The target is a VOC domain-containing protein, with the sequence: MKSLNNLECVTLFVDDLARARAFYESVFDARPIYSDAVCSVIGLGGVMVNLLQETEALQLVQPVVPAASSAGPRMLMTIRVGDVDDACERLRQNGVDLVNGPIDRPWGRRTAAFSDPSGHMWEIAQEIPS

The starting binder is a 122-residue nanobody: QVQLVESGGGSVQPGESLRLSCQASGRNFDTFDFAWYRQAPGKQRELVARIDPLDVTEYGDSAWGRFTISRDNTRNTVYLQMTSLNVEDTAVYYCNGGEYRFFPSHKRGNYWGRGTQVTVSS

Folding the sequences together gives this model.
């Protein structure tokens, strides 16, 4: 291996693992491939998403102190969907309030964004046909 | 107790194909990484192929384009399909497996089979 080009896992620090687990199972319709007292792992395509209780995050990032969930987002993760409007309706049915959208963007996509209970931001996006 | 048992090795002529199997037993393997390594006489053990719990694969330089790793979680079996074999592929092939690391709650096991000989000769 000569390049840093294989994104294997994204670890999301969560302030309440039980709440995060319920959100991801319901909203993403994703059953964990692994779960214990401090983490739950789901697969999204070929990437693992590890929901990690934030009290365990120090072991990963010391000497840096993780930011609190109230600090605001520094990442946006995008999921490609076939129909953003349909996806938004399903989000509403699961009790998820949109942060923005659905809206047609000048770069040729229709997008909407939402947050998980720990402050991690997600975007759903579809290509707008020419 | 985790056990990995390889099979399917043997002697073949250059250009032929073989399929190796690795049967895993002793626990649930849904969260395991599996790999095939090989070791030729006088050489270091080298990675041939790896597969993670989401079926994402990685190949060593010598295997790329010719070998395919796959897994069947219902049979707890990992496969290595080898095609276009040449004499440099002669080695003992080892199955390797361990829990994919999910920090911090995981104790990573690292398990090896006893190996299966593959010999490519005229």
């Amino acid at each position: 291996m000569k390049s840093l080009n294989n994104l294997e896992c994204v670890t999301l620090f969560v302030d309440d693992l039980a709440r995060a687990r319920a959100f991801y199972e319901s909203v993403f319709d994703a059953r964990p491939i692994y779960s214990d007292a401090v983490c739950s792992v789901i697969g999204l395509g070929g990437v693992m998403v590890n929901l990690l209780q934030e009290t365990e995050a120090l072991q990963l990032v010391q000497p840096v102190v993780p930011a609190a969930s109230s600090a605001g987002p520094r990442m946006l993760m995008t999921i490609r969907v076939g129909d953003v409007d349909d996806a938004c309706e399903r989000l509403r049915q699961n009790g998820v309030d949109l942060v923005n959208g659905p809206i047609d963007r000048p770069w040729g996509r229709r997008t909407a964004a939402f947050s998980d209970p720990s402050g991690h931001m997600w975007e759903i996006a579809q290509e707008i046909p020419s | 107790q985790v056990q990995l048992v390889e099979s399917g090795g043997g002697s073949v002529q250059p250009g032929e194909s073989l399929r190796l199997s690795c049967q895993a037993s002793g626990r649930n393997f849904d969260t395991f990484d599996f790999a095939w390594y090989r070791q030729a006489p006088g050489k270091q053990r080298e990675l041939v192929a790896r597969i993670d719990p989401l079926d994402v694969t990685e190949y060593g330089d010598s295997a790329w384009g010719r070998f395919t790793i796959s897994r069947d979680n219902t049979r707890n079996t990992v496969y290595l399909q080898m095609t276009s074999l040449n004499v440099e592929d002669t080695a003992v092939y080892y199955c390797n497996g361990g829990e994919y690391r999910f920090f911090p709650s995981h104790k990573r096991g690292n398990y090896w089979g006893r190996g299966t000989q593959v010999t490519v000769s005229s």

The site spans the target's strands, including Ile33, Tyr34, Asp36, Val41 and Met48, with adjoining loops and the helix residue Glu56. Numbering is sequential along each chain. All structures and binding outcomes are computed estimates, untested by experiment. Each candidate is built on the baseline, the best design so far. Mutated residues always belong to the binder, and their contact partners to the target.

Tyr100His and Pro104Ser change CDR3, where Tyr100 hydrogen-bonds to Glu8 and rests on Met48, and Pro104 meets Val38. We'd expect this variant to bind more strongly than the starting design, and it becomes the baseline. His100 keeps Met48, while Ser104 only grazes the target. These contacts do not explain the gain.

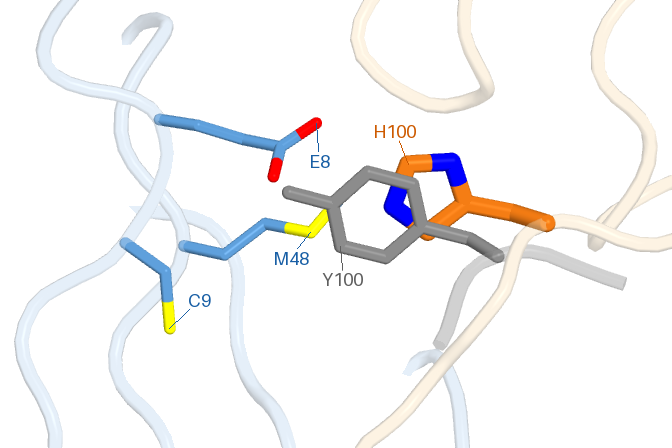
Tyr100His, with the old side chain in gray, the new in orange, and target Glu8, Cys9 and Met48 in blue. These views use one predicted model apiece and draw its polar contacts as dashes; the text counts only contacts that most of the models share.

Thr31Ile and Phe103Met replace a CDR1 threonine that brushes Ile33 and a ring lying against Leu52, Gln59 and Leu60. If we introduce both, the prediction is tighter binding, so they carry forward. Ile31 packs against Tyr34, and Met103 retains Leu52 and Leu60. Nonpolar contact with Tyr34 may help, though neither mutation is tested alone.

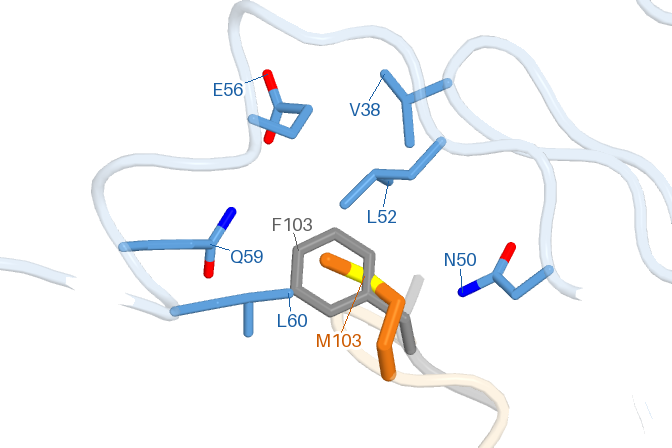
Phe103Met beside target Leu52, Gln59 and Leu60.

Phe102Gln, Ser104Gly and Ser105Ala come next. Phe102 touches Ile33, Tyr34, Val41 and Met48 and makes a backbone hydrogen bond to Asn50; Ser104 skims Gln59, and Ser105 has no stable partner. In the model, this candidate seems to bind far less strongly than the baseline, and it is dropped. It has no reliable placement, plausibly because glutamine cannot replace an aromatic ring on this hydrophobic patch.

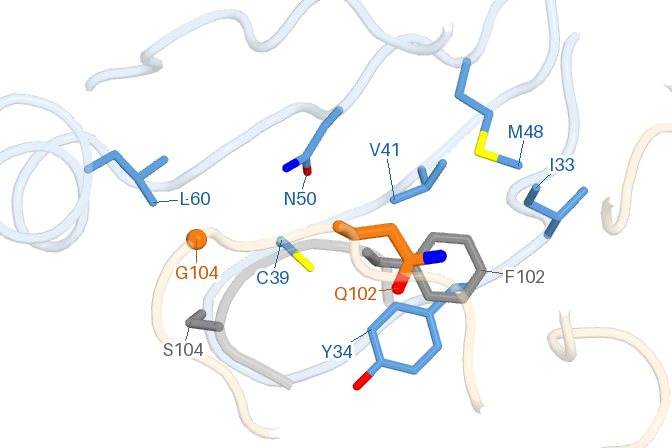
Phe102Gln and Ser104Gly near target Ile33, Tyr34, Val41 and Met48.

Pro53Asp, Leu54Trp and Met103Tyr alter two loops. In CDR2, Pro53 touches Met48 and Leu54 lies across Gly43, Gly46, Val47 and Met48; in CDR3, Met103 meets Leu52 and Leu60. Against the baseline, this candidate likely loses heavily on predicted binding and is discarded. Its pose is uncertain, and added charge or bulk may disrupt close nonpolar packing.

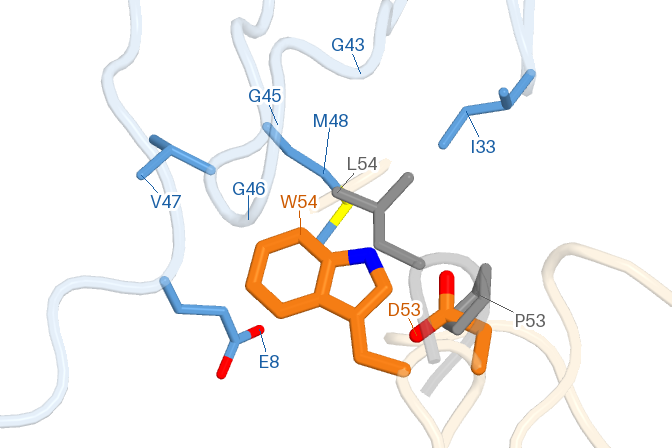
Leu54Trp and Pro53Asp near target Gly43, Gly46, Val47 and Met48.

Ser105Leu changes a CDR3 residue with no lasting target contact. We'd expect stronger binding than the baseline's, and the mutation is kept. Leu105 reaches Tyr34, probably burying more nonpolar surface. Elsewhere, binder Ser104 gains a hydrogen bond to Asp36, Leu54 reaches Ile33 and Met103 reaches Gln59, while Phe102 leaves Met48.

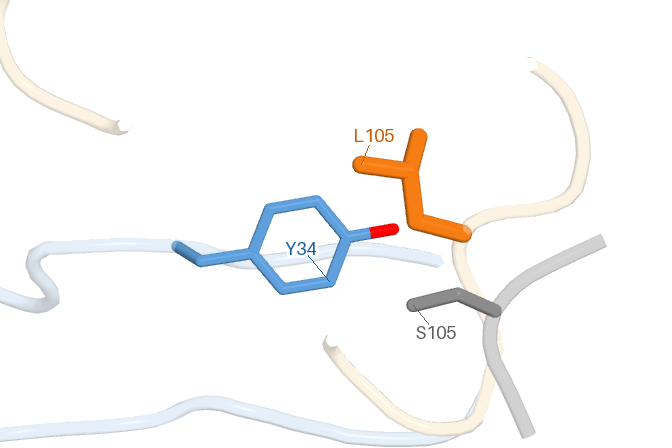
Ser105Leu beside target Tyr34.

Pro53Ala and Leu54Ser shrink two residues that share Met48, with Leu54 also covering Ile33, Gly43, Gly46 and Val47. With both introduced, predicted binding is far looser, and the baseline stands. No dependable pose emerges; the smaller side chains may leave this surface poorly covered.

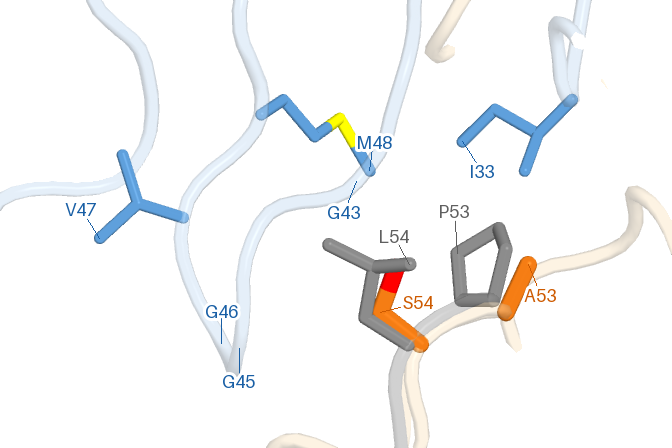
Leu54Ser and Pro53Ala, overlaid on the earlier pose, near target Ile33, Gly46 and Met48.

Met103Ser shortens the side chain lying against Leu52, Gln59 and Leu60. The modeled variant appears to bind less strongly than the baseline and is set aside. Ser103 only grazes Leu52, and the pose shifts: binder His100 gains a hydrogen bond to Glu8, while Ser104 loses its bond to Asp36. In this background, the new contacts apparently fail to offset the lost packing.

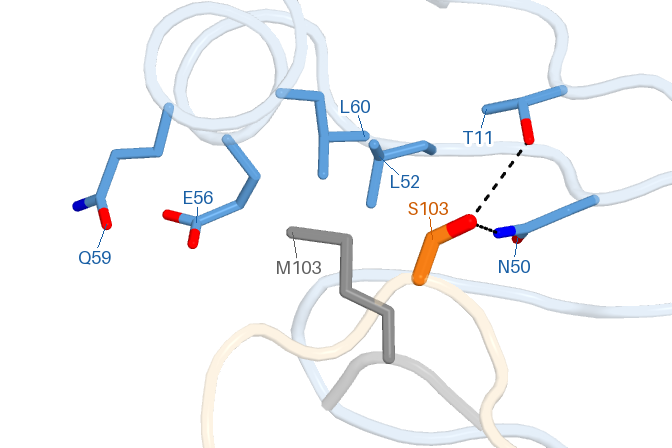
Met103Ser beside target Leu52, Gln59 and Leu60.

Ile31Val and Val56Ile modify a light contact with Ile33 and a CDR2 contact with Gly46, respectively. Against the baseline, the pair is predicted to lose by a wide margin and is not kept. The binder cannot be placed with confidence, so contacts do not explain why such conservative changes cost so much.

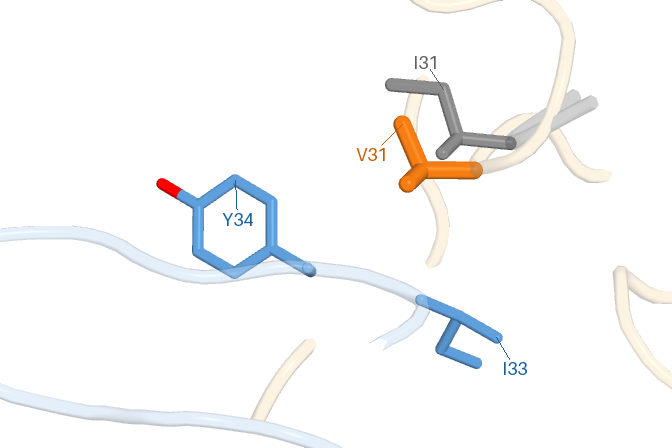
Ile31Val beside target Ile33 and Tyr34.

Pro53Gln, Leu54Arg and His100Asp replace three residues touching Met48, including the leucine over Gly43 and Gly46. We'd expect far weaker binding, so the baseline is unchanged. The bound arrangement is unresolved, perhaps because polar and charged groups are costly to bury around methionine.

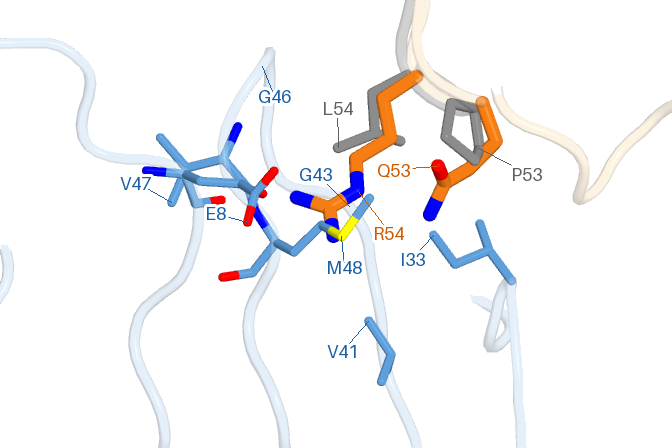
Leu54Arg and Pro53Gln, overlaid on the earlier pose, near target Gly43, Gly46 and Met48.

Asp30Ser, Met103Ser and His106Asn change the methionine on Leu52, Gln59 and Leu60, plus two residues without stable partners. If we introduce all three, computed binding tightens, and this candidate becomes the baseline. In a shifted pose, Ser103 hydrogen-bonds to Asp36 and meets Cys39, Asn106 rests on Tyr34, and Ser30 brushes Ile33. Binder Phe102 leaves Ile33 but regains Met48 and its backbone bond to Asn50. Since Met103Ser alone is unfavorable, one or both companions probably help serine find a polar partner.

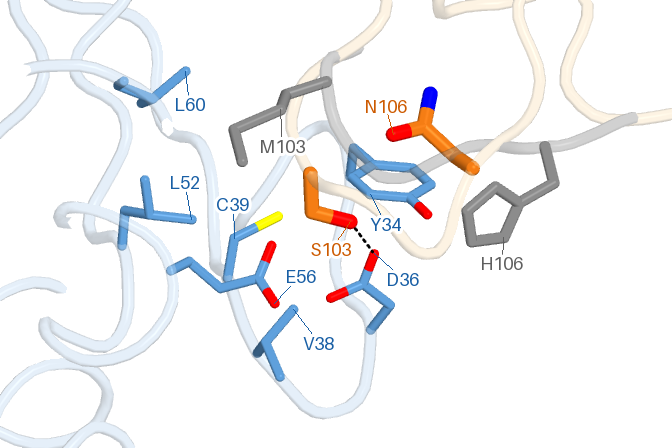
Met103Ser and His106Asn near target Tyr34, Asp36 and Cys39.

Asp55Gly removes a CDR2 charge that has no consistent target contact. The variant seems, by prediction, to bind about as strongly as the baseline, which stays in place. Gly55 also finds no partner, suggesting that this position contributes little.

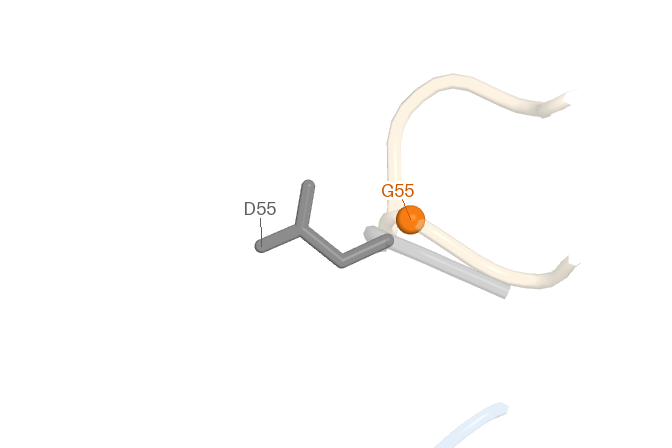
Asp55Gly, with no target residue close enough to draw.

Ile31Asn, His100Arg and Ser103Met follow. Ile31 touches Tyr34, His100 meets Glu8 and Met48, and Ser103 engages Asp36 and Cys39. Against the baseline, this candidate likely loses greatly on computed binding and is rejected. Asn31 contacts Ile33 and Tyr34, Arg100 forms a salt bridge with Glu8, and Met103 returns to Leu52, Gln59 and Leu60. However, hydrogen bonds to target Asp36, Asn50 and Glu56 disappear, which may outweigh those gains.

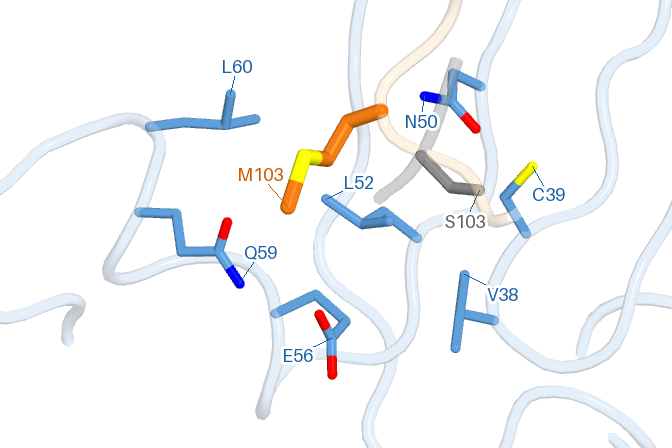
Ser103Met near target Cys39, Leu52, Gln59 and Leu60.

Ile31Gln and Leu54Glu replace the isoleucine on Tyr34 and the leucine on Gly43, Gly46, Val47 and Met48. We'd expect binding far weaker than the baseline's, and neither is retained. No trustworthy pose results; burying a carboxylate on leucine's uncharged patch is a plausible cause.

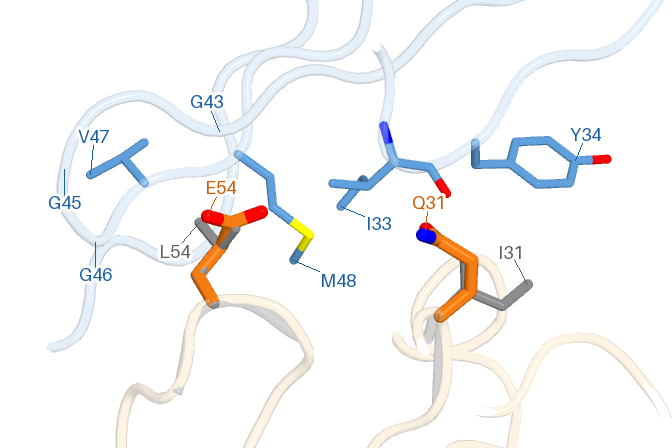
Leu54Glu and Ile31Gln, overlaid on the earlier pose, near target Tyr34, Gly46 and Met48.

Ser104Ala and Leu105Trp alter a serine that hydrogen-bonds to Glu56 through side chain and backbone, and a leucine now against Asp36, Ala37 and Val38. Introducing them gives much looser predicted binding, so the baseline holds. Ala104 merely skims Gln59, and Trp105 keeps only Val38. Both the lost bonds and the ring's poorer fit may contribute.

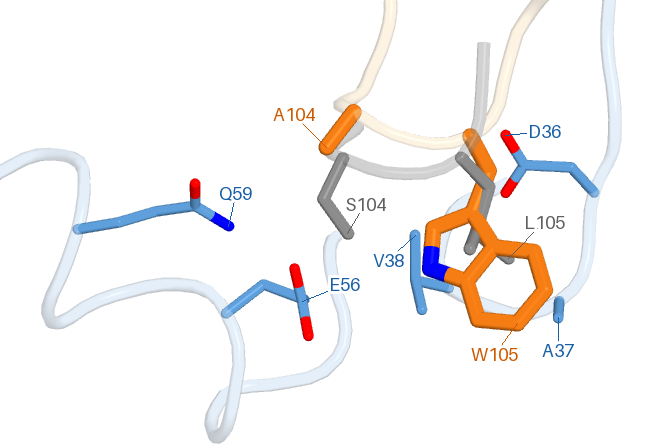
Leu105Trp and Ser104Ala near target Asp36, Val38 and Glu56.

Pro53Ile and Ser104Pro change the residues contacting Met48 and Glu56, respectively. The modeled candidate seems to bind far less strongly than the baseline and is dropped. Ile53 keeps Met48 and adds Ile33, but Pro104 makes only glancing contacts and binder Phe102 leaves Met48. Proline lacks both a hydroxyl and a backbone NH, so the lost Glu56 bonds are a likely factor.

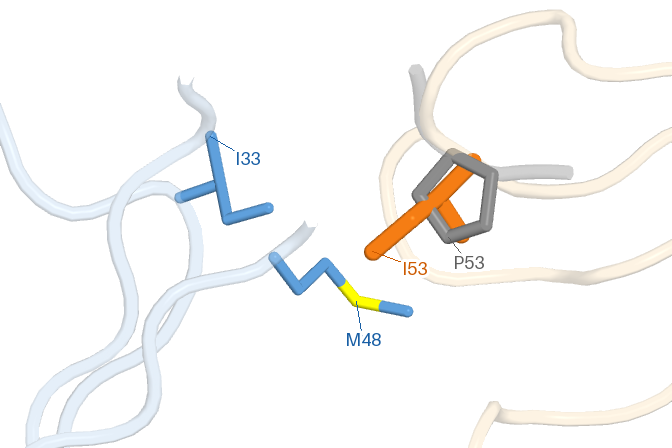
Pro53Ile beside target Ile33 and Met48.

Tyr59Val and Leu105Tyr replace a CDR2 tyrosine without a regular partner and the leucine on Asp36, Ala37 and Val38. Against the baseline, the pair likely loses on predicted binding and is not adopted. Val59 stays unengaged, Tyr105 retains only Val38, and binder Ser104 loses its backbone bond to Glu56. An aromatic ring again appears to fit less well than leucine.

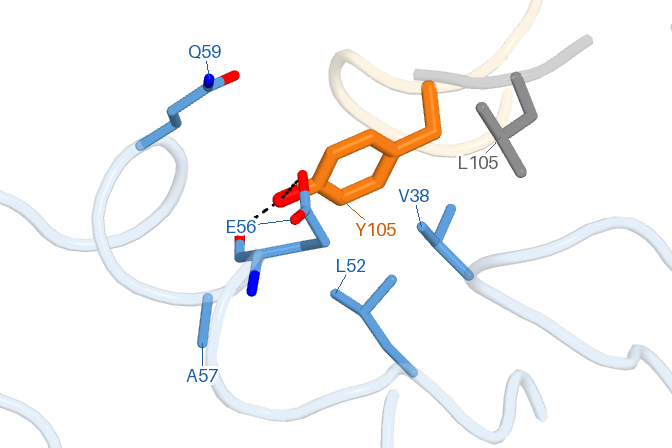
Leu105Tyr, with the old binder overlaid on the new pose, near target Val38 and Glu56.

Leu54Phe and Asn106Lys change the leucine spanning Gly43, Gly46, Val47 and Met48 and the asparagine on Tyr34. We'd expect much weaker binding, and the baseline remains. No pose is well defined, so the cause could be the larger ring, the new charge or both.

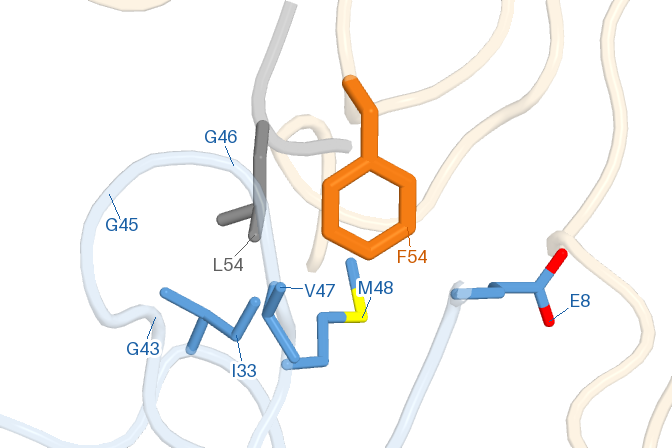
Leu54Phe near target Gly43, Gly46, Val47 and Met48.

The best design overall carries Asp30Ser, Thr31Ile, Tyr100His, Phe103Ser, Pro104Ser, Ser105Leu and His106Asn: QVQLVESGGGSVQPGESLRLSCQASGRNFSIFDFAWYRQAPGKQRELVARIDPLDVTEYGDSAWGRFTISRDNTRNTVYLQMTSLNVEDTAVYYCNGGEHRFSSLNKRGNYWGRGTQVTVSS

It is predicted to bind far better than the start, with moderate confidence in the modeled interface.

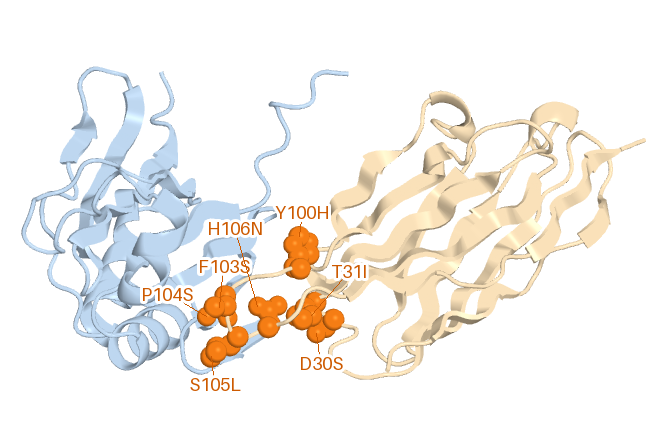
The final complex, with the target in pale blue, the binder in pale orange and side chains that differ from the start as orange spheres.

The predictions favor a largely nonpolar center, with binder Pro53, Leu54, His100 and Phe102 around target Met48, Val56 on target Gly46, and Ile31 on target Tyr34. Beside it, they favor small hydrogen-bonding residues: binder Ser104 for target Glu56, and Ser103 for target Asp36 when accompanied by Ser30 and Asn106. Leucine suits binder position 105, the only gain isolated by a single mutation.

The predictions disfavor replacing binder Leu54 with small polar, charged or aromatic residues, removing the Phe102 ring, placing aromatics at 105, or giving up the hydrogen bonds to target Glu56, although each warning rests on candidates with several mutations.